# Reviewing an antibody Fv against the thioesterase PaaI

The target is PaaI, an acyl-coenzyme A thioesterase from Pelotomaculum, possibly a single domain of it. The site consists mostly of loops, combining acidic and polar side chains with nonpolar patches.

Target sequence: MPDMEKIKEKISTDPFASMLGVRFDELGEGYVKLSMQVRDDMLNFNGSMHGGVIFSFADIAFSAASNSHGTVAVALHADITYLKAVPPGSTLIATGVEKNRTRRTGLYSINIDDADGNHIAVFQGVVYRMDQPLF

Starting Fv: VH: EVQLQQSGPELVKPGASVKISCKASGYTFTSYAMNWVKQSHGKNLEWIGLIYVKWDETRYNQKFKGKATLTVDKSSRTAYMELLSLTSEDSAVYYCARVDYAKRASDVWGAGTTVTVSS VL: DIQMTQTTSSLSASLGDRVTISCRASQDVGNYLHWYQQKPDGTVNLLIFYASNLHSGVPSRFSGSGSGTDYSLTISNLEQEDIATYFCQQTKDDPYTFGGGTKLEIK

Here is the predicted structure of the unmutated complex.
Amino acid sequence: MPDMEKIKEKISTDPFASMLGVRFDELGEGYVKLSMQVRDDMLNFNGSMHGGVIFSFADIAFSAASNSHGTVAVALHADITYLKAVPPGSTLIATGVEKNRTRRTGLYSINIDDADGNHIAVFQGVVYRMDQPLF
Amino acid sequence: EVQLQQSGPELVKPGASVKISCKASGYTFTSYAMNWVKQSHGKNLEWIGLIYVKWDETRYNQKFKGKATLTVDKSSRTAYMELLSLTSEDSAVYYCARVDYAKRASDVWGAGTTVTVSS
Amino acid sequence: DIQMTQTTSSLSASLGDRVTISCRASQDVGNYLHWYQQKPDGTVNLLIFYASNLHSGVPSRFSGSGSGTDYSLTISNLEQEDIATYFCQQTKDDPYTFGGGTKLEIK
Repeated sequence: MPDMEKIKEKISTDPFASMLGVRFDELGEGYVKLSMQVRDDMLNFNGSMHGGVIFSFADIAFSAASNSHGTVAVALHADITYLKAVPPGSTLIATGVEKNRTRRTGLYSINIDDADGNHIAVFQGVVYRMDQPLF
Repeated sequence: EVQLQQSGPELVKPGASVKISCKASGYTFTSYAMNWVKQSHGKNLEWIGLIYVKWDETRYNQKFKGKATLTVDKSSRTAYMELLSLTSEDSAVYYCARVDYAKRASDVWGAGTTVTVSS
Repeated sequence: DIQMTQTTSSLSASLGDRVTISCRASQDVGNYLHWYQQKPDGTVNLLIFYASNLHSGVPSRFSGSGSGTDYSLTISNLEQEDIATYFCQQTKDDPYTFGGGTKLEIK
């Protein structure tokens, strides 16, 4: 039986998430809620948040939710649809939920919203689940 | 062709307010941000804040929160800075400066607006 | 706040000289370091952005170098029009801060 506290600790100390300033607000089995402040150095040349940073934020949520069961899960497929441009100074919220899980696969949906409830992006990902413990 | 035309010198009394204008021309106003910079005694430069013209969103140096208010009028391509509750410490030259997002630097500066606070 | 220090406040040099102006940050600014020239009439020009990139239209005799906390502006083959005060600025963290300036005079 995986120790949820150990799983949370390992997932939330991700160095890429730390570099982006991602906060792990909630983490459960197949579920995650993250937040991140939009910094000036995350802007594209038009002054909107870089789509690559939004994807990275969603991917961190995807990784957290898919590995939350204590079994190593690796990405097979991911796609994102951008719905609204994001100004600097915004707070983004990623909400990740497991849609389906089998022995070998997992399907995850990540919604990116701002603090005002605007829909920023939607992300869907599929993982391959390995017979390998996370720690 | 790119120009930032600032309003003329201001002589004001302590306790008053002043609003400085910065009219942009020769470029797409909403594609750039605008910095405001204070220069005291012809030497020291201080960043007051920045306004993201496209978004009408601001960031302030904490030192100038409550002192300065940055706004834009997109239809007239004009940025404004209002200084409140003026004291002799506010006597300075104030610059607007266009920020190129790609460079994170101010690539075009206005000529400056002198504000003199005297009784 | 990140302090930007230009230890040389005034510098005299001759036409044709090579001069180097230093700028030190109190902490790593990650190459978010820019150089400006302020002419005696108050006109301000961007010279260098991101520590070493020459702004469009700036003569190639200007160059920037450095990383981390230590940065330099070099002017080779000094010309009369280079009489100015030179400021570094960091834009890594709020508040953005400038160095105290280095006034360059020609003998």

Numbering runs sequentially along each chain, without an antibody scheme. H: and L: mark the binder's heavy and light chains, and unprefixed residues are the target's. All structures and binding outcomes here come from a computational model, not from measurement.

The site spans two stretches, Asp40 to Ser48 and Ala85 to Gly89. Initially, Asp40 forms salt bridges with H:Arg59 and H:Arg104 and a hydrogen bond with H:Tyr52, while H:Trp55 and H:Tyr101 lie against the loops. This Fv is the first working design.

## H:p.Lys54Pro, H:p.Arg59Gly and H:p.Tyr101Gly

This mutant is predicted to bind far more weakly, so the start stands. It removes the CDR-H2 side chains that hydrogen-bond to Ser48 and pair with Asp40, along with the CDR-H3 ring covering Phe45, Asn46 and Gly47. No reliable pose emerges, and the losses cannot be weighed separately.

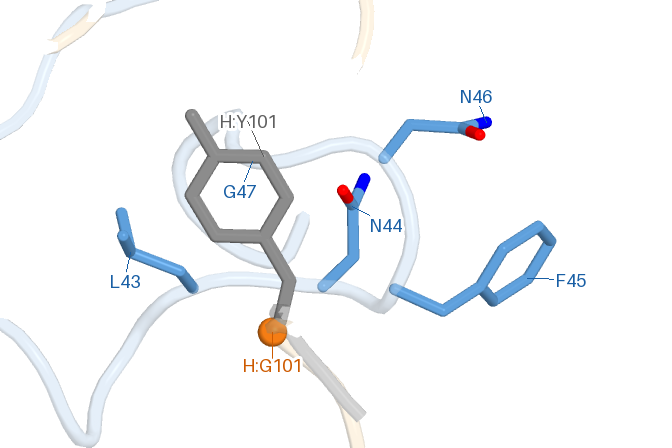
H:p.Tyr101Gly is overlaid on the earlier pose beside Leu43 to Gly47, with the old side chain gray, the new orange and target residues blue. The close-ups each come from a single predicted structure, whose polar contacts are dashed; the text follows the consensus of the predictions, so the two can differ.

## H:p.Lys54Ile, H:p.Arg104Asn and L:p.Tyr96Trp

The combination is far inferior by the score and is dropped. Isoleucine cannot keep the hydrogen bond to Ser48, asparagine lacks the charge for the Asp40 salt bridge, and tryptophan adds bulk where CDR-L3 grazes Asp40. Any of these could matter, since the mutant's placement is uncertain.

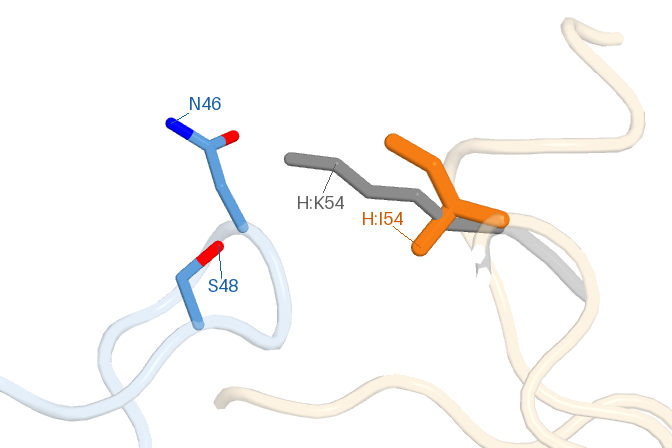
H:p.Lys54Ile is overlaid on the earlier pose near Asn46 and Ser48.

## H:p.Glu57Leu

This change is predicted to boost binding and enters the working design. In CDR-H2, the glutamate only brushes Pro87, while leucine brushes both Pro87 and Pro88. Elsewhere, H:Tyr52 settles against Asp40 and H:Arg104 loses its salt bridge. A nonpolar side chain plausibly suits proline rings better than a carboxylate, though such light contacts explain the gain only partly.

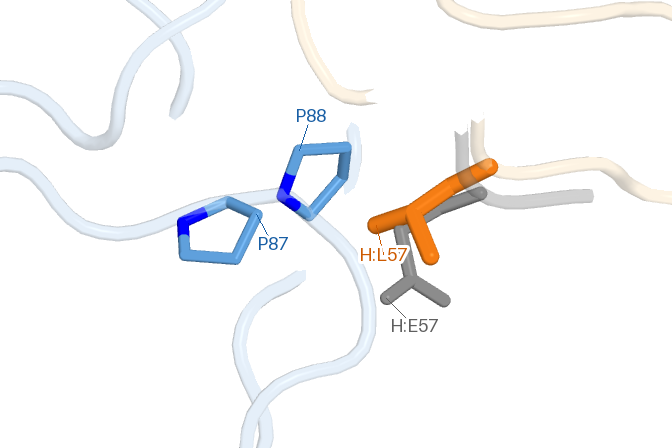
H:p.Glu57Leu is shown beside Pro87 and Pro88.

## H:p.Tyr52Met, H:p.Tyr101Phe and L:p.Tyr32His

Much weaker binding is predicted, and the working design stays. In CDR-H2, H:Tyr52 gives up both its hydroxyl bond to Asp40 and its ring against Pro88. H:Tyr101 loses only its hydroxyl, and the ring at L:32, which skims Asp41 from CDR-L1, shrinks. Without a dependable pose, the cause remains open.

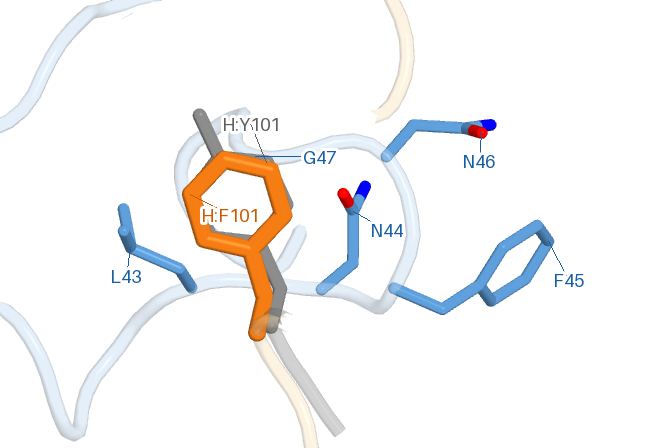
H:p.Tyr101Phe is shown with Leu43 to Gly47.

## H:p.Tyr52Ala, H:p.Leu57Pro and H:p.Arg104Lys

By the score, this mutant is far inferior and is set aside. Alanine is probably too short to span Asp40 and Pro88, and proline may distort CDR-H2. Lysine preserves the positive charge near Asp40 and Asp41. The new contacts cannot be assigned reliably.

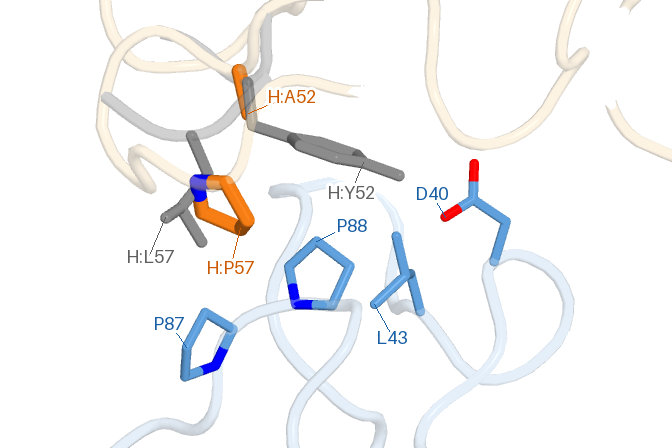
H:p.Tyr52Ala and H:p.Leu57Pro are overlaid on the earlier pose near Asp40, Leu43, Pro87 and Pro88.

## H:p.Ser31Gly, H:p.Tyr52Met and H:p.Arg59Pro

These changes are predicted to diminish binding sharply, and none is kept. H:Ser31 in CDR-H1 only grazes Phase45 and Asn46, whereas H:Tyr52 and H:Arg59 both hold Asp40. Stripping partners from that carboxylate is a plausible cause, as is proline's backbone constraint, but the model settles on no clear pose.

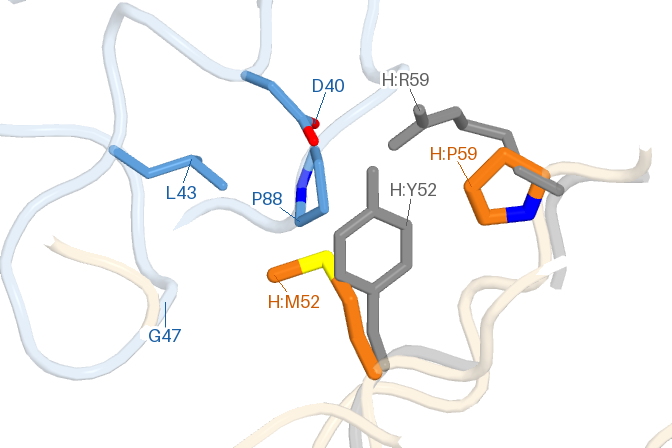
H:p.Tyr52Met and H:p.Arg59Pro are overlaid on the earlier pose near Asp40, Leu43, Gly47 and Pro88.

## H:p.Ala102Met and H:p.Arg104Met

This CDR-H3 mutant is predicted to bind more tightly and becomes the working design. H:Met102 reaches Asn44 and Phase45, where alanine makes no lasting contact. H:Met104 rests against Asp40 and Asp41, which the arginine by now only skims.

H:Ser31 gains a hydrogen bond to Asn46, and L:Tyr32 both bonds to and presses against Asp41. In exchange, H:Lys54 releases Ser48 and H:Tyr101 leaves Phe45. The long, flexible methionines seem to fill space along the loop, though neither is tested alone.

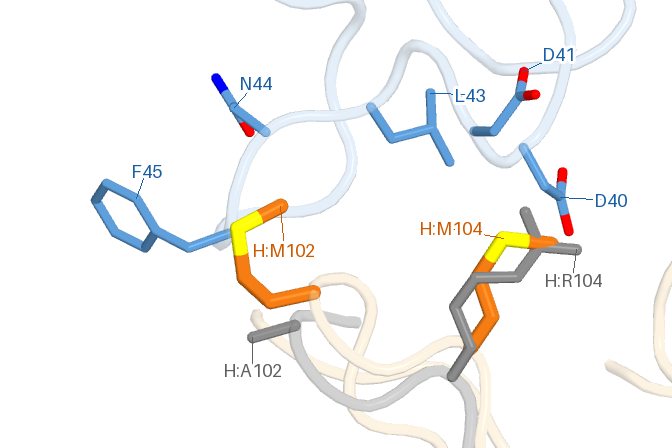
H:p.Arg104Met and H:p.Ala102Met are shown with Asp40, Asp41, Leu43, Asn44 and Phe45.

## H:p.Ser31Asn, H:p.Val99Ile and L:p.Asp94Tyr

The score rates this mutant far inferior, leaving the working design intact. It replaces the serine bonded to Asn46, while neither H:Val99 in CDR-H3 nor L:Asp94 in CDR-L3 has a persistent target contact to lose. With no trustworthy pose, the contacts do not explain so large a fall.

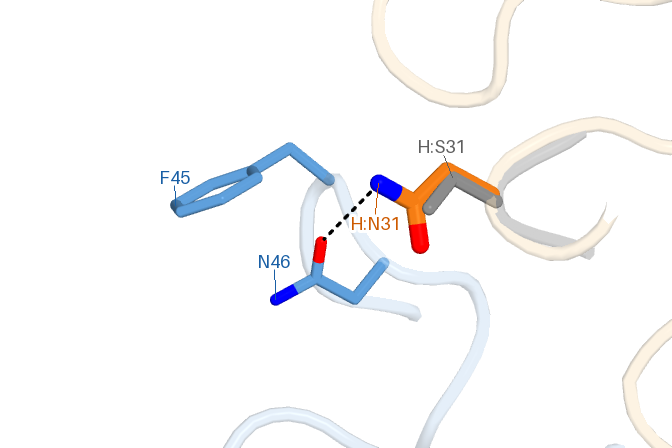
H:p.Ser31Asn is shown beside Phe45 and Asn46.

## H:p.Tyr52Phe

Removing this hydroxyl is predicted to diminish binding, so the mutant is not adopted. The ring still meets Pro88 but loses its hydrogen bond and packing with Asp40. H:Leu57 shifts from Pro87 to Pro88, H:Trp55 leaves Pro88, and H:Lys54 regains Ser48. In this setting, Asp40 appears to need the hydroxyl as a partner.

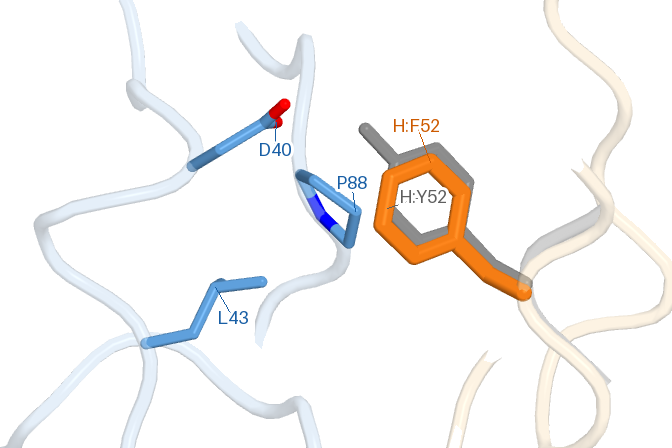
H:p.Tyr52Phe is shown with Asp40, Leu43 and Pro88.

## H:p.Ser31Asn and H:p.Val99Ile

This mutant is predicted to bind more weakly and is discarded. H:Asn31 merely brushes Phe45 and Asn46, losing serine's hydrogen bond, and H:Ile99 still has no stable target contact. A new bond from H:Lys54 to the Asn46 backbone apparently does not compensate. The fall is smaller than with L:p.Asp94Tyr included, suggesting that the tyrosine is a burden in that background.

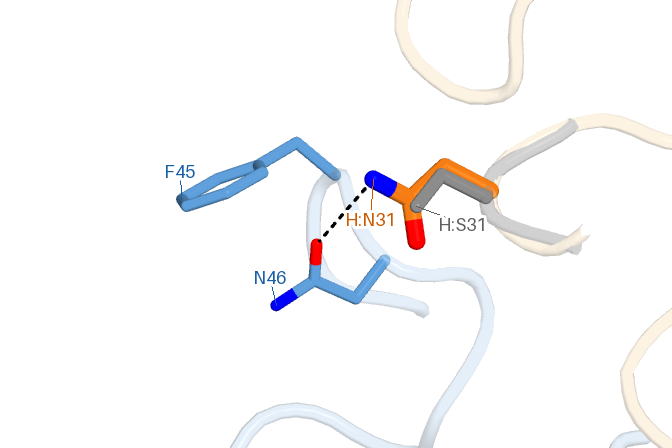
H:p.Ser31Asn is shown with Phe45 and Asn46.

## H:p.Tyr101Arg and L:p.Tyr96His

The pair is far inferior by the score and is not retained. A flexible, charged chain replaces the ring lying on Leu43, Asn46 and Gly47. L:Tyr96 now hydrogen-bonds to Asp40 in the working design, and the shorter histidine may not reach. Both explanations are tentative because the pose is unresolved.

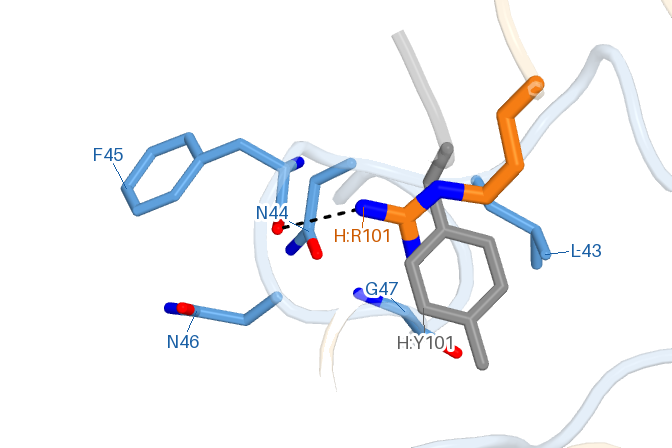
H:p.Tyr101Arg is shown with Leu43 to Gly47.

## H:p.Tyr52Phe, L:p.Asp94Tyr and L:p.Tyr96Lys

Together these changes are predicted to boost binding, and all join the working design. L:Lys96 turns a hydrogen bond with Asp40 into a salt bridge. L:Tyr94, unlike the aspartate, lies against Asp40 and hydrogen-bonds to it. H:Phe52 keeps only Pro88, H:Arg59 loses its salt bridge, and H:Trp55 and H:Leu57 lose packing on Pro88 and Pro87, respectively.

The light chain thus takes over the polar contacts with Asp40, which may make the H:Tyr52 hydroxyl dispensable. Replacing the ring at L:96 might also make room for L:Tyr94, although no mutant isolates the lysine.

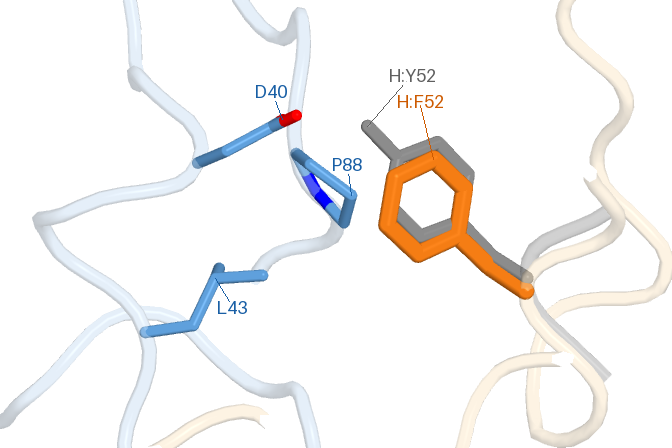
H:p.Tyr52Phe is shown near Asp40, Leu43 and Pro88.

## H:p.Phe52Trp and H:p.Met104Asn

Predicted binding is far weaker, so neither change is carried forward. Tryptophan still sits on Pro88, but asparagine makes only glancing contact with Asp40 and Asp41. H:Met102 loses Asn44, while H:Lys54 regains its bond to Ser48. Looser CDR-H3 packing may be responsible, though the larger ring could contribute.

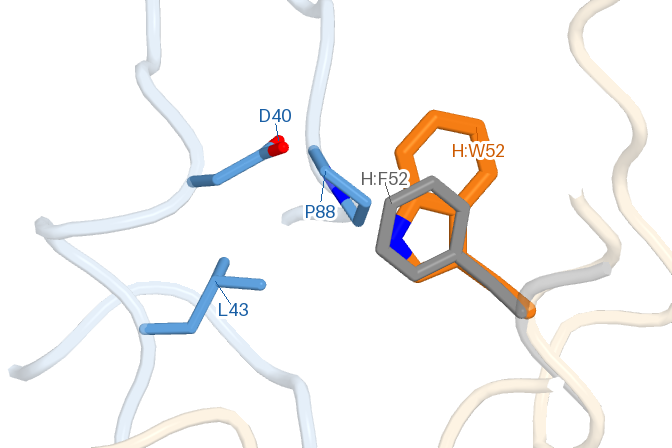
H:p.Phe52Trp is shown with Asp40, Leu43 and Pro88.

## H:p.Arg59Asp and H:p.Tyr101His

This mutant is far inferior by the score and is dropped. H:Arg59 now donates a hydrogen bond to the Pro88 backbone, which aspartate cannot do, and a negative charge may repel Asp40. Histidine offers Leu43, Asn46 and Gly47 a smaller, more polar ring. No reliable pose is available to check either idea.

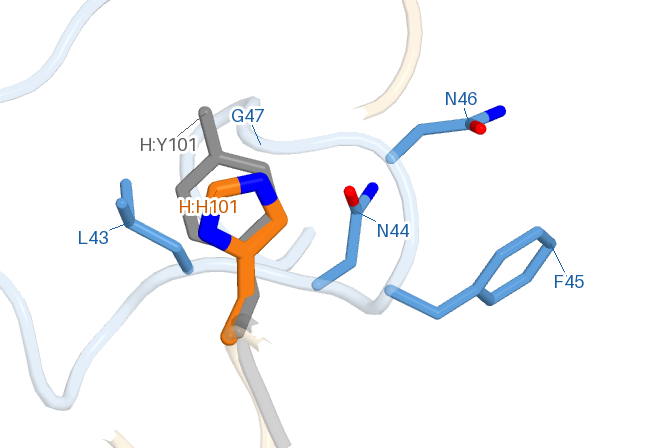
H:p.Tyr101His is overlaid on the earlier pose beside Leu43 to Gly47.

## H:p.Trp55Val

This change alone is predicted to diminish binding greatly, and tryptophan stays. From CDR-H2, its indole hydrogen-bonds to the Gly47 backbone and covers Ser48, Ala85, Val86 and Pro87, linking both stretches of the site. Valine has neither the donor nor the breadth, which probably explains why the mutant cannot be placed with confidence.

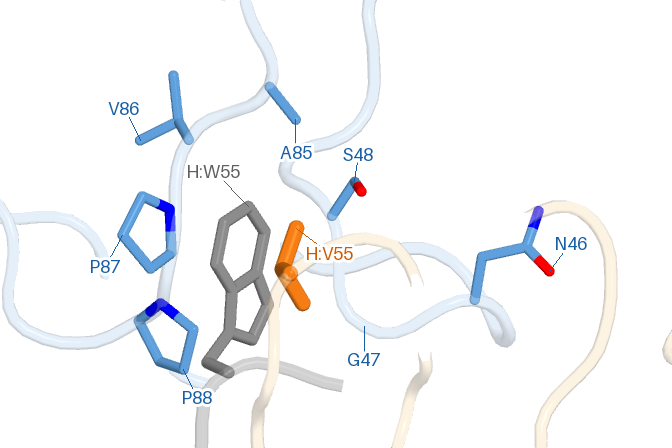
H:p.Trp55Val is shown with Asn46 to Ser48 and Ala85 to Pro88.

## The resulting design

The best design carries H:p.Tyr52Phe, H:p.Glu57Leu, H:p.Ala102Met, H:p.Arg104Met, L:p.Asp94Tyr and L:p.Tyr96Lys. It is far superior to the start by the score, and its interface is predicted with confidence.

Final Fv: VH: EVQLQQSGPELVKPGASVKISCKASGYTFTSYAMNWVKQSHGKNLEWIGLIFVKWDLTRYNQKFKGKATLTVDKSSRTAYMELLSLTSEDSAVYYCARVDYMKMASDVWGAGTTVTVSS VL: DIQMTQTTSSLSASLGDRVTISCRASQDVGNYLHWYQQKPDGTVNLLIFYASNLHSGVPSRFSGSGSGTDYSLTISNLEQEDIATYFCQQTKDYPKTFGGGTKLEIK

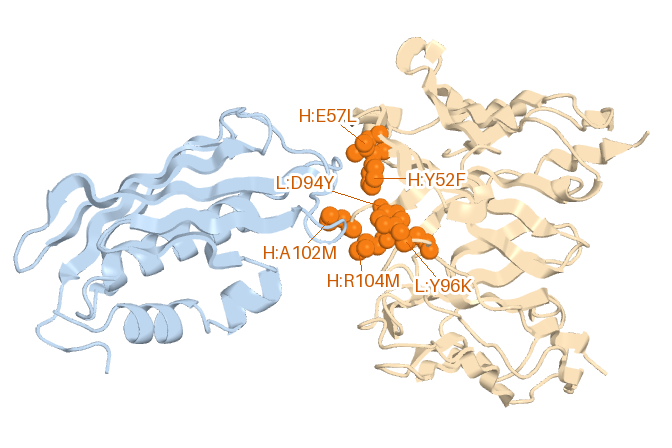
The whole final complex shows the target in pale blue and the binder in pale orange, with side chains that differ from the start as orange spheres.

## What PaaI wants from a binder

The predictions favor tryptophan at H:55 to bridge the loops, a ring at H:52 against Pro88, and leucine over glutamate at H:57. They also favor polar partners for Asp40, best supplied here by L:Lys96 with L:Tyr94. Those two belong with H:Phe52 as a set, since both the phenylalanine and the tyrosine fare poorly in mutants without the lysine.

From Asp40 to Gly47, the favored arrangement has long, uncharged side chains at H:102 and H:104, tyrosine at H:101, and hydroxyls at H:31 and L:32 for Asn46 and Asp41. H:Arg59 adds a donor for the Pro88 backbone. These preferences rest on combined changes and are less certain.

The predictions argue against shrinking H:Trp55 or removing a donor from Asp40 without a compensating contact. More tentatively, they disfavor prolines in CDR-H2, an acid at H:59, asparagine at H:31 or H:104, and replacing H:Tyr101.